User: The target is a gammaproteobacterial cytidine deaminase: MTVEEQQLIDAAKNVRHNAHAPYSGYTVGAALIDHTGTLHTGCNVENAAFPEGTCAEANAIGSMVAAGGKRIVAIAAVGGTDDIEACTPCGGCRQSILEFADDDTRIILIGEGNQIDSYSIDELLPAAFRLK

The starting antibody Fv, with heavy (HC) and light (LC) chains each numbered sequentially, is: VH: QVQLVQSGAEVKKPGSSVKVSCKASGYTSNILSMHWVRQAPGQGLEWMGIIFFVTGKAYYNQRFKGRVTITADESTSTAYMELSSLRSEDTAVYYCARTSLLNSGFAYWGQGTLVTVSS VL: DIVMTQTPLSLSVTPGQPASISCRSSQSLRYSKRDSLLHWYLQKPGQSPQLLIYKASKRASGVPDRFSGSGSGTDFTLKISRVEAEDVGVYYCMQDHDSTITFGQGTKLEIK

Backbone model:
Amino acid sequence: MTVEEQQLIDAAKNVRHNAHAPYSGYTVGAALIDHTGTLHTGCNVENAAFPEGTCAEANAIGSMVAAGGKRIVAIAAVGGTDDIEACTPCGGCRQSILEFADDDTRIILIGEGNQIDSYSIDELLPAAFRLK
Amino acid sequence: QVQLVQSGAEVKKPGSSVKVSCKASGYTSNILSMHWVRQAPGQGLEWMGIIFFVTGKAYYNQRFKGRVTITADESTSTAYMELSSLRSEDTAVYYCARTSLLNSGFAYWGQGTLVTVSS
Amino acid sequence: DIVMTQTPLSLSVTPGQPASISCRSSQSLRYSKRDSLLHWYLQKPGQSPQLLIYKASKRASGVPDRFSGSGSGTDFTLKISRVEAEDVGVYYCMQDHDSTITFGQGTKLEIK
Repeated sequence: MTVEEQQLIDAAKNVRHNAHAPYSGYTVGAALIDHTGTLHTGCNVENAAFPEGTCAEANAIGSMVAAGGKRIVAIAAVGGTDDIEACTPCGGCRQSILEFADDDTRIILIGEGNQIDSYSIDELLPAAFRLK
Repeated sequence: QVQLVQSGAEVKKPGSSVKVSCKASGYTSNILSMHWVRQAPGQGLEWMGIIFFVTGKAYYNQRFKGRVTITADESTSTAYMELSSLRSEDTAVYYCARTSLLNSGFAYWGQGTLVTVSS
Repeated sequence: DIVMTQTPLSLSVTPGQPASISCRSSQSLRYSKRDSLLHWYLQKPGQSPQLLIYKASKRASGVPDRFSGSGSGTDFTLKISRVEAEDVGVYYCMQDHDSTITFGQGTKLEIK
């Protein structure tokens, strides 16, 4: 775990406190750095119509795109209920990340025992769907 | 482009404190973090710590044992490094530095600030 | 802390000849399949350090192609294919793989 990875994890933890998760109680924060070095954050937003909910990673990417960011250099995600738990992006969020990732993109997650782990997109999506 | 401009040289007595500033300027997006590195005369480089502007959280090299405090003012894109209980061994040039991208080395360095500790 | 050991500590090179500097870390700096978190800097006399090579082998912007880096894990090499007068200074390796960043002791390059 690098000290700069800790920066992204800390930012994800910070934004997680703003999540709207009244139905599950499971809150997620995401923080990413785009190709210009700009930080974008997002948190999950649940909906009573469950299919209308949005995940933290997608919301952070939405903020990036709205600000003109084109590529993800690194993204961190942190999730849990009262305490932070081991967490990985769901399949949909993995595909959303892939859309803006390259071979050098890092995905930074908290695993078992609060171990910070770093992945490439290929490690996370070994059979990824790509249209390019 | 991005420039890191540091405060001027200082002469300090043993036991006092020094606070060095580093202002980021240029036409890039918001600054995320700033590292501090020092170099005693004729010696190598020593990392002191990092500050994250968004969270205000700092991480330190344990070697300084709580003598260093790094802070930041996000609104002015300025980081500060304060070293207390100065000794003659703290005579050094103090640099701020940052990466262009995460974990890609220090692409930007300030001009350095000489701090001389003498009786 | 990860200890970074450079060899040689001093190097005297005839202009036009190659130079090679070794850096060894006490722990693996491997970050991913492709990257080790090892960076090289040149500090020219009277100047701030400047980044030459990042992630073991990638040249920083504006760095001439006579500079190359190689290695992974614990053993790394910086090479200058043809030394020029402007290459004089002290070369440092640095790791940022750990929560404490550390530098090698430096290698002074001189022209003879």

Model: All structures and binding outcomes here are predictions, with no measurements behind them.

User: Is the LC Y31D candidate expected to keep, gain or lose binding?

Model: It is expected to lose a great deal. In CDR-L1, Y31 hydrogen-bonds to target E5 and S118 and rests against both and R106. The variant cannot be placed reliably, but removing the ring and putting an acid near E5 are plausible causes.

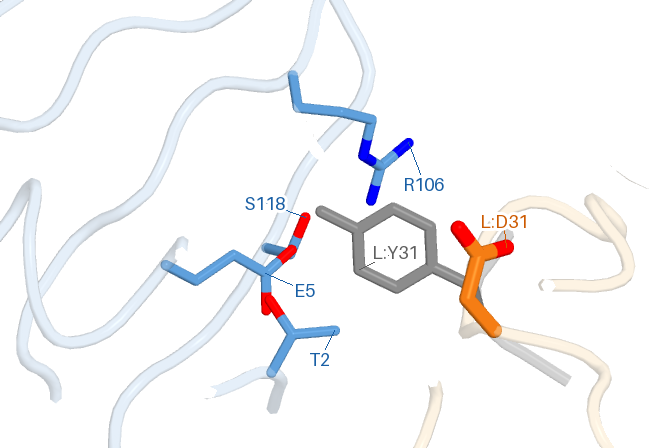
LC Y31D with target T2, E5, R106 and S118 (old side chain gray, new orange, target blue). In every panel, a dashed line is a polar contact in that particular model; the text follows the consensus of the predictions, so the two can differ.

User: Does LC Y31W bind better or worse than the start?

Model: Neither; predicted binding is about equal. Tryptophan loses target S118 but keeps the E5 hydrogen bond and the packing against E5 and R106, suggesting that these matter more.

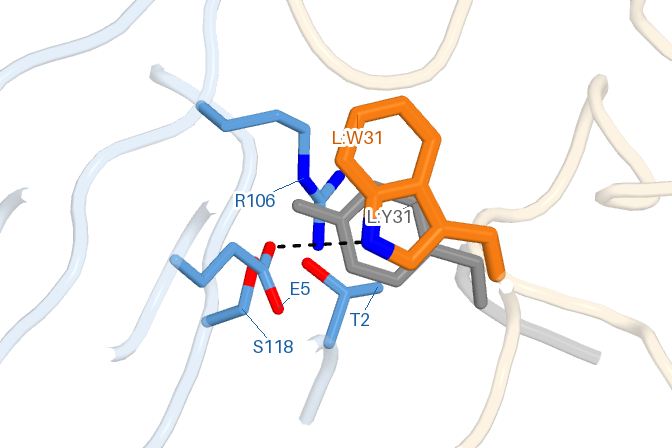
LC Y31W with target T2, E5, R106 and S118.

User: Is HC S100R a favourable substitution?

Model: Yes, it is predicted to be strongly favourable, and this candidate becomes the current lead. Neither serine nor arginine at this CDR-H3 position holds a consistent target contact in this comparison, so the contacts leave the gain unexplained.

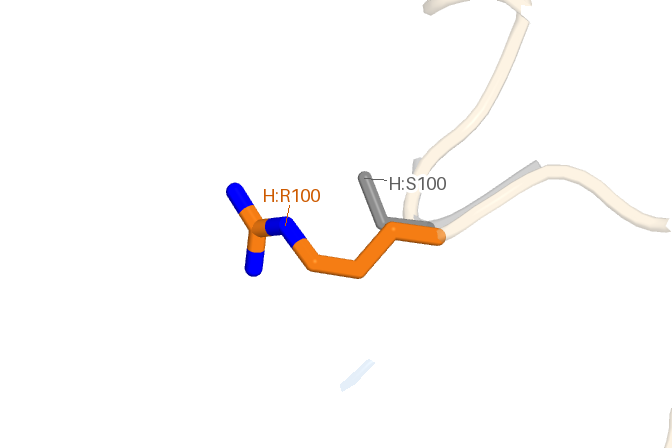
HC S100R, with no target residue near enough to draw.

User: Should adding HC G56N keep, gain or lose binding?

Model: It is expected to keep it. Neither residue at this CDR-H2 position engages the target steadily, and the current lead retains glycine.

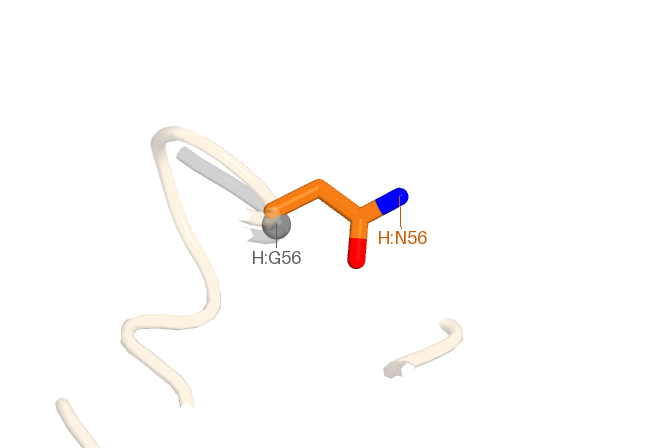
HC G56N, with no target residue near enough to draw.

User: Tell me whether HC L32E binds better or worse than the current lead.

Model: Worse, by prediction. In CDR-H1, L32 lies against target I33, whereas glutamate finds no lasting partner. HC K57 and Y59 pick up contacts with target Q7, while HC F52 loses Q6. A charged group probably suits the hydrophobic surface at I33 poorly.

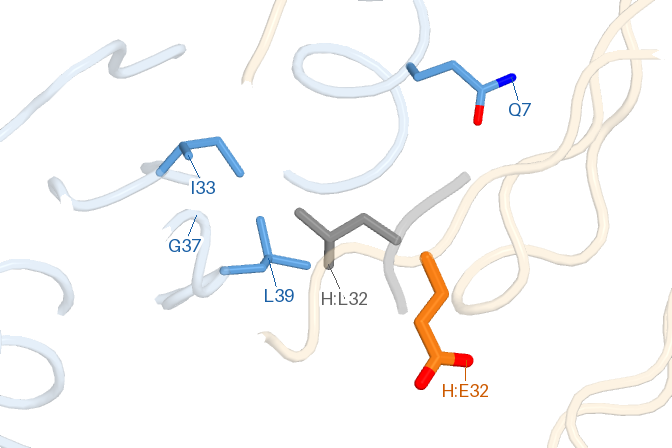
HC L32E with target Q7, I33, G37 and L39.

User: Would HC F52N favour binding?

Model: Yes, predicted binding improves, and it joins HC S100R in the current lead. In CDR-H2, F52 leans on target Q6 and Q7; asparagine instead hydrogen-bonds to the side chain and backbone of Q7. HC N30 also gains packing and hydrogen bonds with target L39.

Meanwhile, HC V54 loses target L39, HC Y59 loses target V3, and HC K57 loses its salt bridge to target D10. A small amide may suit this polar stretch of helix better, though the wider resettling could contribute too.

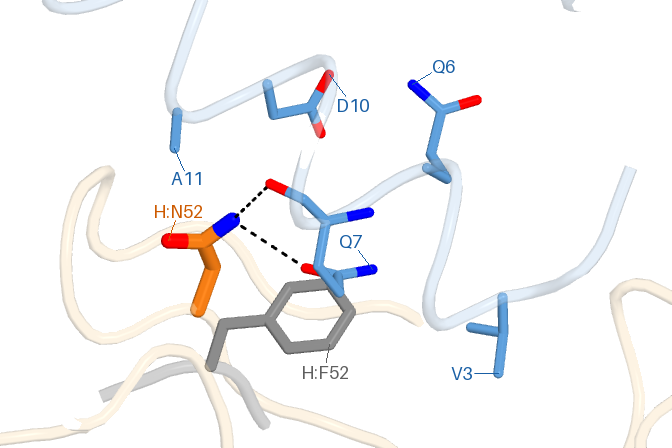
HC F52N with target V3, Q6, Q7, D10 and A11.

User: Is LC H97G likely to keep, gain or lose binding?

Model: It is predicted to keep it. In CDR-L3, histidine and glycine alike only graze target M1 and T2, so the current lead stands.

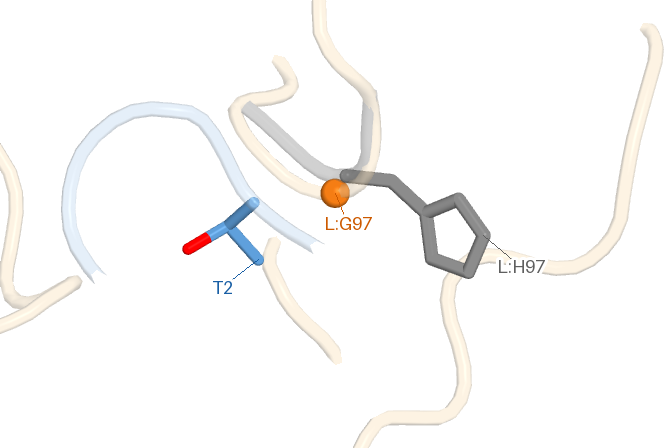
LC H97G with target T2.

User: Is binding better or worse with HC N103K?

Model: Worse, as modelled. In CDR-H3, N103 touches and hydrogen-bonds to target T2, while its backbone bonds to E4. Lysine keeps the packing and backbone bond and adds a salt bridge to target E5, but gives up the T2 hydrogen bond. HC Y59 and L102 also slip off target Q6 and A74, respectively. The new charge pair apparently cannot repay these losses.

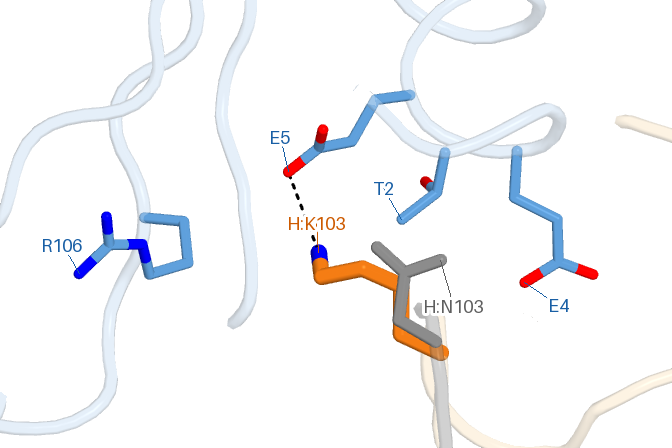
HC N103K with target T2, E4, E5 and R106.

User: Does LC S32T count as favourable?

Model: It is predicted to be neutral and is not carried forward. Serine skims target R106, and threonine, with its extra methyl, makes fuller contact without evident benefit.

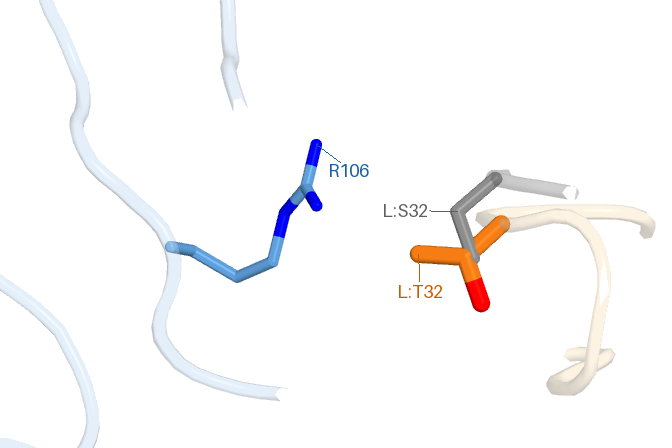
LC S32T with target R106.

User: Would LC H97T keep, gain or lose binding?

Model: Binding is expected to hold. Threonine meets target M1 and T2 as lightly as histidine does. Nearby, LC Y31 reaches target T2, LC D96 no longer sits by the similarly charged target E4, and LC I101 loses target V3. The current lead is unchanged.

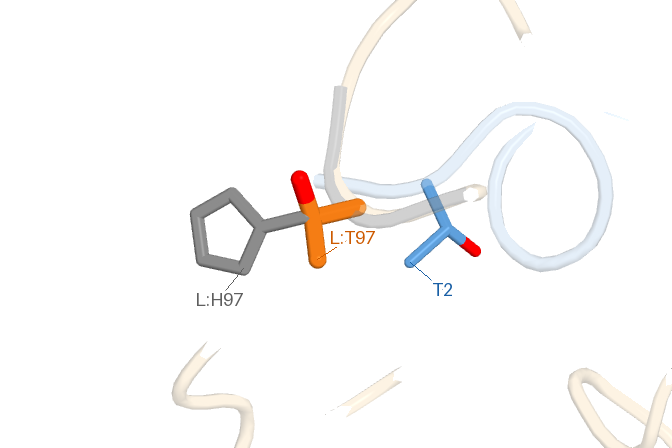
LC H97T with target T2.

User: Does HC L102D leave binding better or worse?

Model: Predicted binding is worse. This CDR-H3 leucine fits against target E4, E5 and A74. Aspartate still touches A74 but brings a negative charge beside E4, whose hydrogen bonds with HC T99 and the HC N103 backbone disappear. HC Y59 also loses target Q6. Repulsion and reduced nonpolar contact probably both contribute.

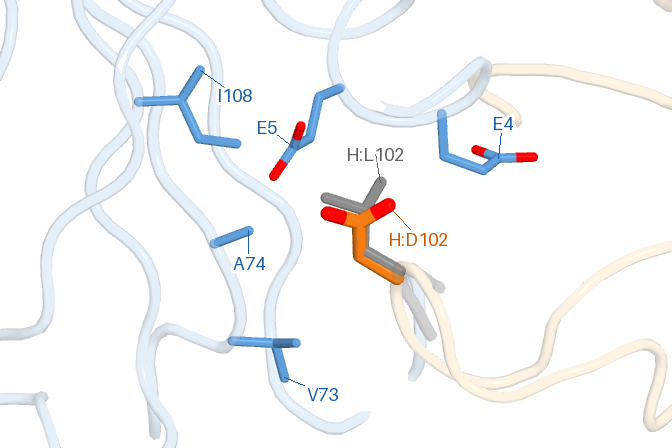
HC L102D with target E4, E5, V73, A74 and I108.

User: Is LC H97L favourable?

Model: The prediction is neutral, so histidine stays. Leucine likewise only brushes target M1 and T2, apparently leaving its hydrophobic side chain little to do.

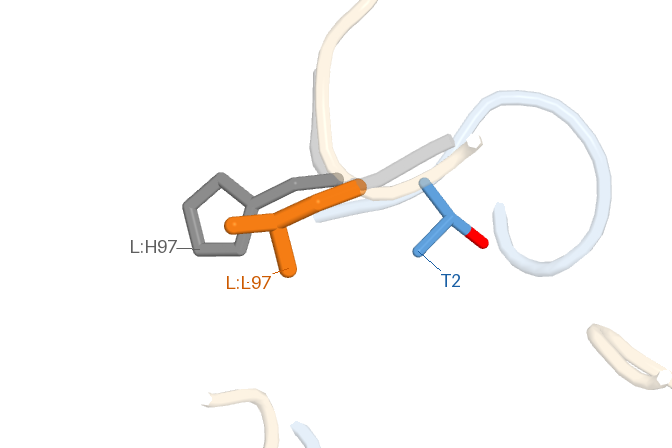
LC H97L with target T2.

User: Is the HC Y59L candidate expected to keep, gain or lose binding?

Model: It is expected to keep it, without replacing the current lead. In CDR-H2, Y59 rests on target Q6 and Q7, while leucine hardly reaches them or V3. The ring's packing therefore seems dispensable.

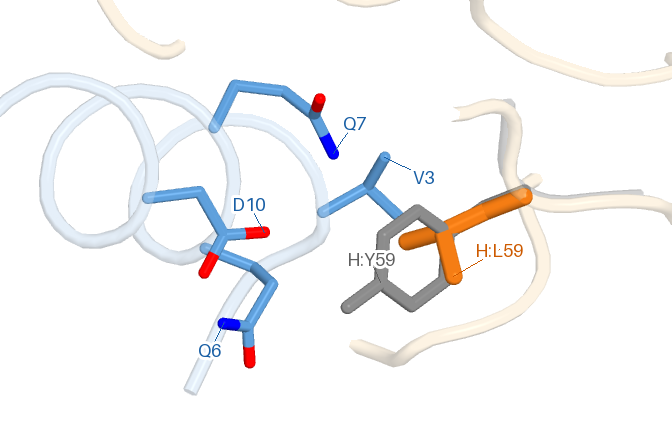
HC Y59L with target V3, Q6, Q7 and D10.

User: Tell me whether LC R34H binds better or worse.

Model: Neither; computed binding is similar, and arginine stays. R34 hydrogen-bonds to the target D103 backbone and forms a salt bridge with D104. Histidine sustains neither, and the contacts of HC Y59 with target Q6 and the hydrogen bond from HC T99 to target E4 also go. The contacts do not explain why this costs so little.

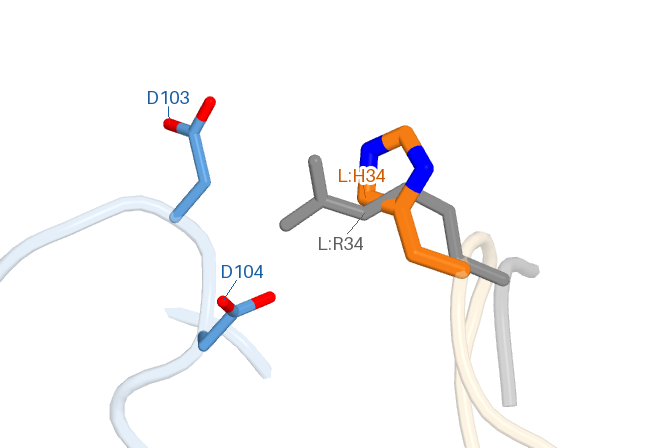
LC R34H with target D103 and D104.

User: Would LC H97A be a favourable substitution?

Model: It is modelled as neutral and is not adopted. Alanine, like histidine, has only glancing contact with target M1 and T2. With glycine, threonine and leucine also tolerated, this side chain seems to matter little.

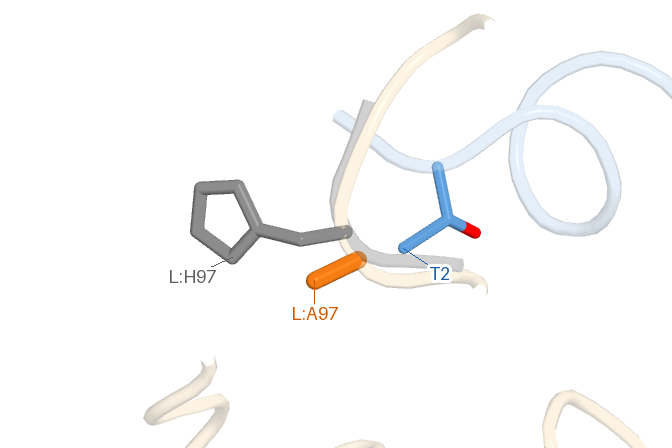
LC H97A with target T2.

User: Should HC N30W keep, gain or lose binding?

Model: A large loss is predicted. In CDR-H1, N30 nestles against target L39 and hydrogen-bonds to its backbone through both side chain and main chain. The variant has no dependable bound arrangement, but tryptophan may be too bulky for that close pairing, and it lacks the side-chain amide.

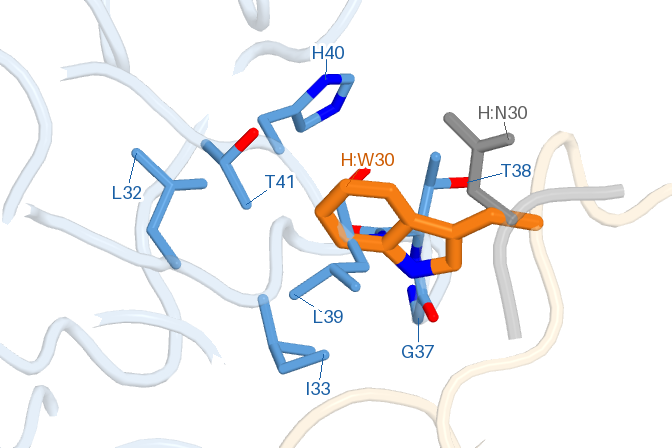
HC N30W, overlaid on the earlier design's pose, with target L32, I33, G37, T38, L39, H40 and T41.

User: Is HC N103G better or worse than the current lead?

Model: It is predicted to bind worse. Glycine loses asparagine's contacts with target T2 and its backbone bond to E4. Elsewhere, HC L102 gains target L8, LC K58 pairs with target D104, and LC D96 is no longer close to target E4, but these do not compensate. Lysine and glycine both forfeit the T2 hydrogen bond, suggesting that it matters.

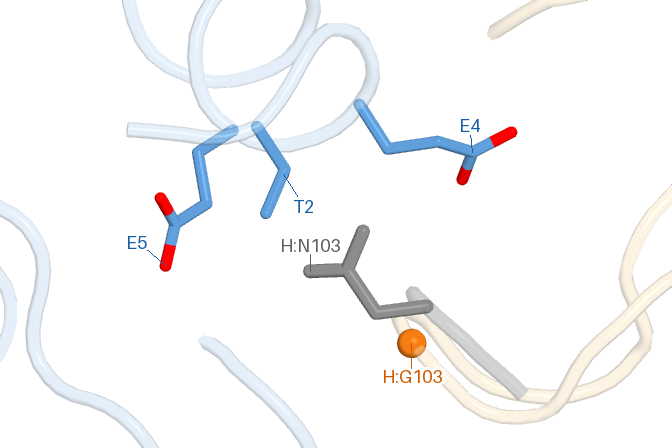
HC N103G with target T2, E4 and E5.

User: Which candidate ranks highest overall?

Model: The one carrying HC S100R + HC F52N, predicted to bind far better than the start: VH: QVQLVQSGAEVKKPGSSVKVSCKASGYTSNILSMHWVRQAPGQGLEWMGIINFVTGKAYYNQRFKGRVTITADESTSTAYMELSSLRSEDTAVYYCARTRLLNSGFAYWGQGTLVTVSS VL: DIVMTQTPLSLSVTPGQPASISCRSSQSLRYSKRDSLLHWYLQKPGQSPQLLIYKASKRASGVPDRFSGSGSGTDFTLKISRVEAEDVGVYYCMQDHDSTITFGQGTKLEIK

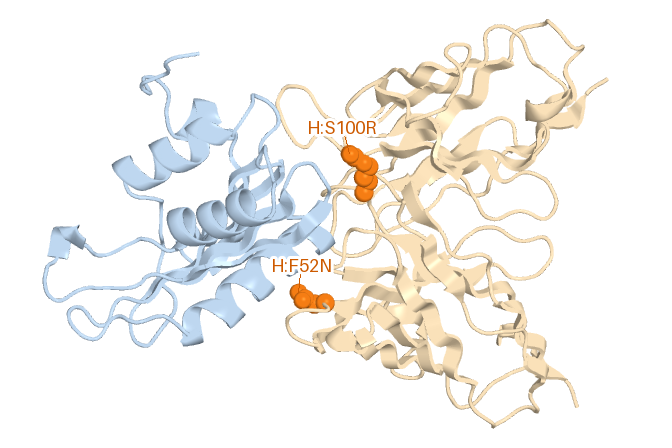
The final complex, with the target pale blue, the binder pale orange and the HC S100R + HC F52N side chains as orange spheres.

User: What does this target want from a binder?

Model: The predictions favour well-placed hydrogen bonds around the target's N-terminal helix: HC N52 to Q7, HC N103 to T2 and E4, and the untested HC H35 and T99 to E4. They also favour asparagine at HC 30, against the target L39 backbone, and arginine at HC 100. In the final complex that arginine bonds to the backbone of target H35, although this contact is not steady when its gain first appears.

For packing, they favour leucine at HC 32, against target Q7, L8, I33 and L39, and at HC 102, against target E4, E5 and A74. LC 31 appears to need an aromatic ring that can hydrogen-bond to target E5, whether tyrosine or tryptophan.

They argue against acids at those packing positions, tryptophan at HC 30, and lysine or glycine at HC 103. HC 56 and 59 and LC 32, 34 and 97 tolerate the substitutions tried, with no predicted gain.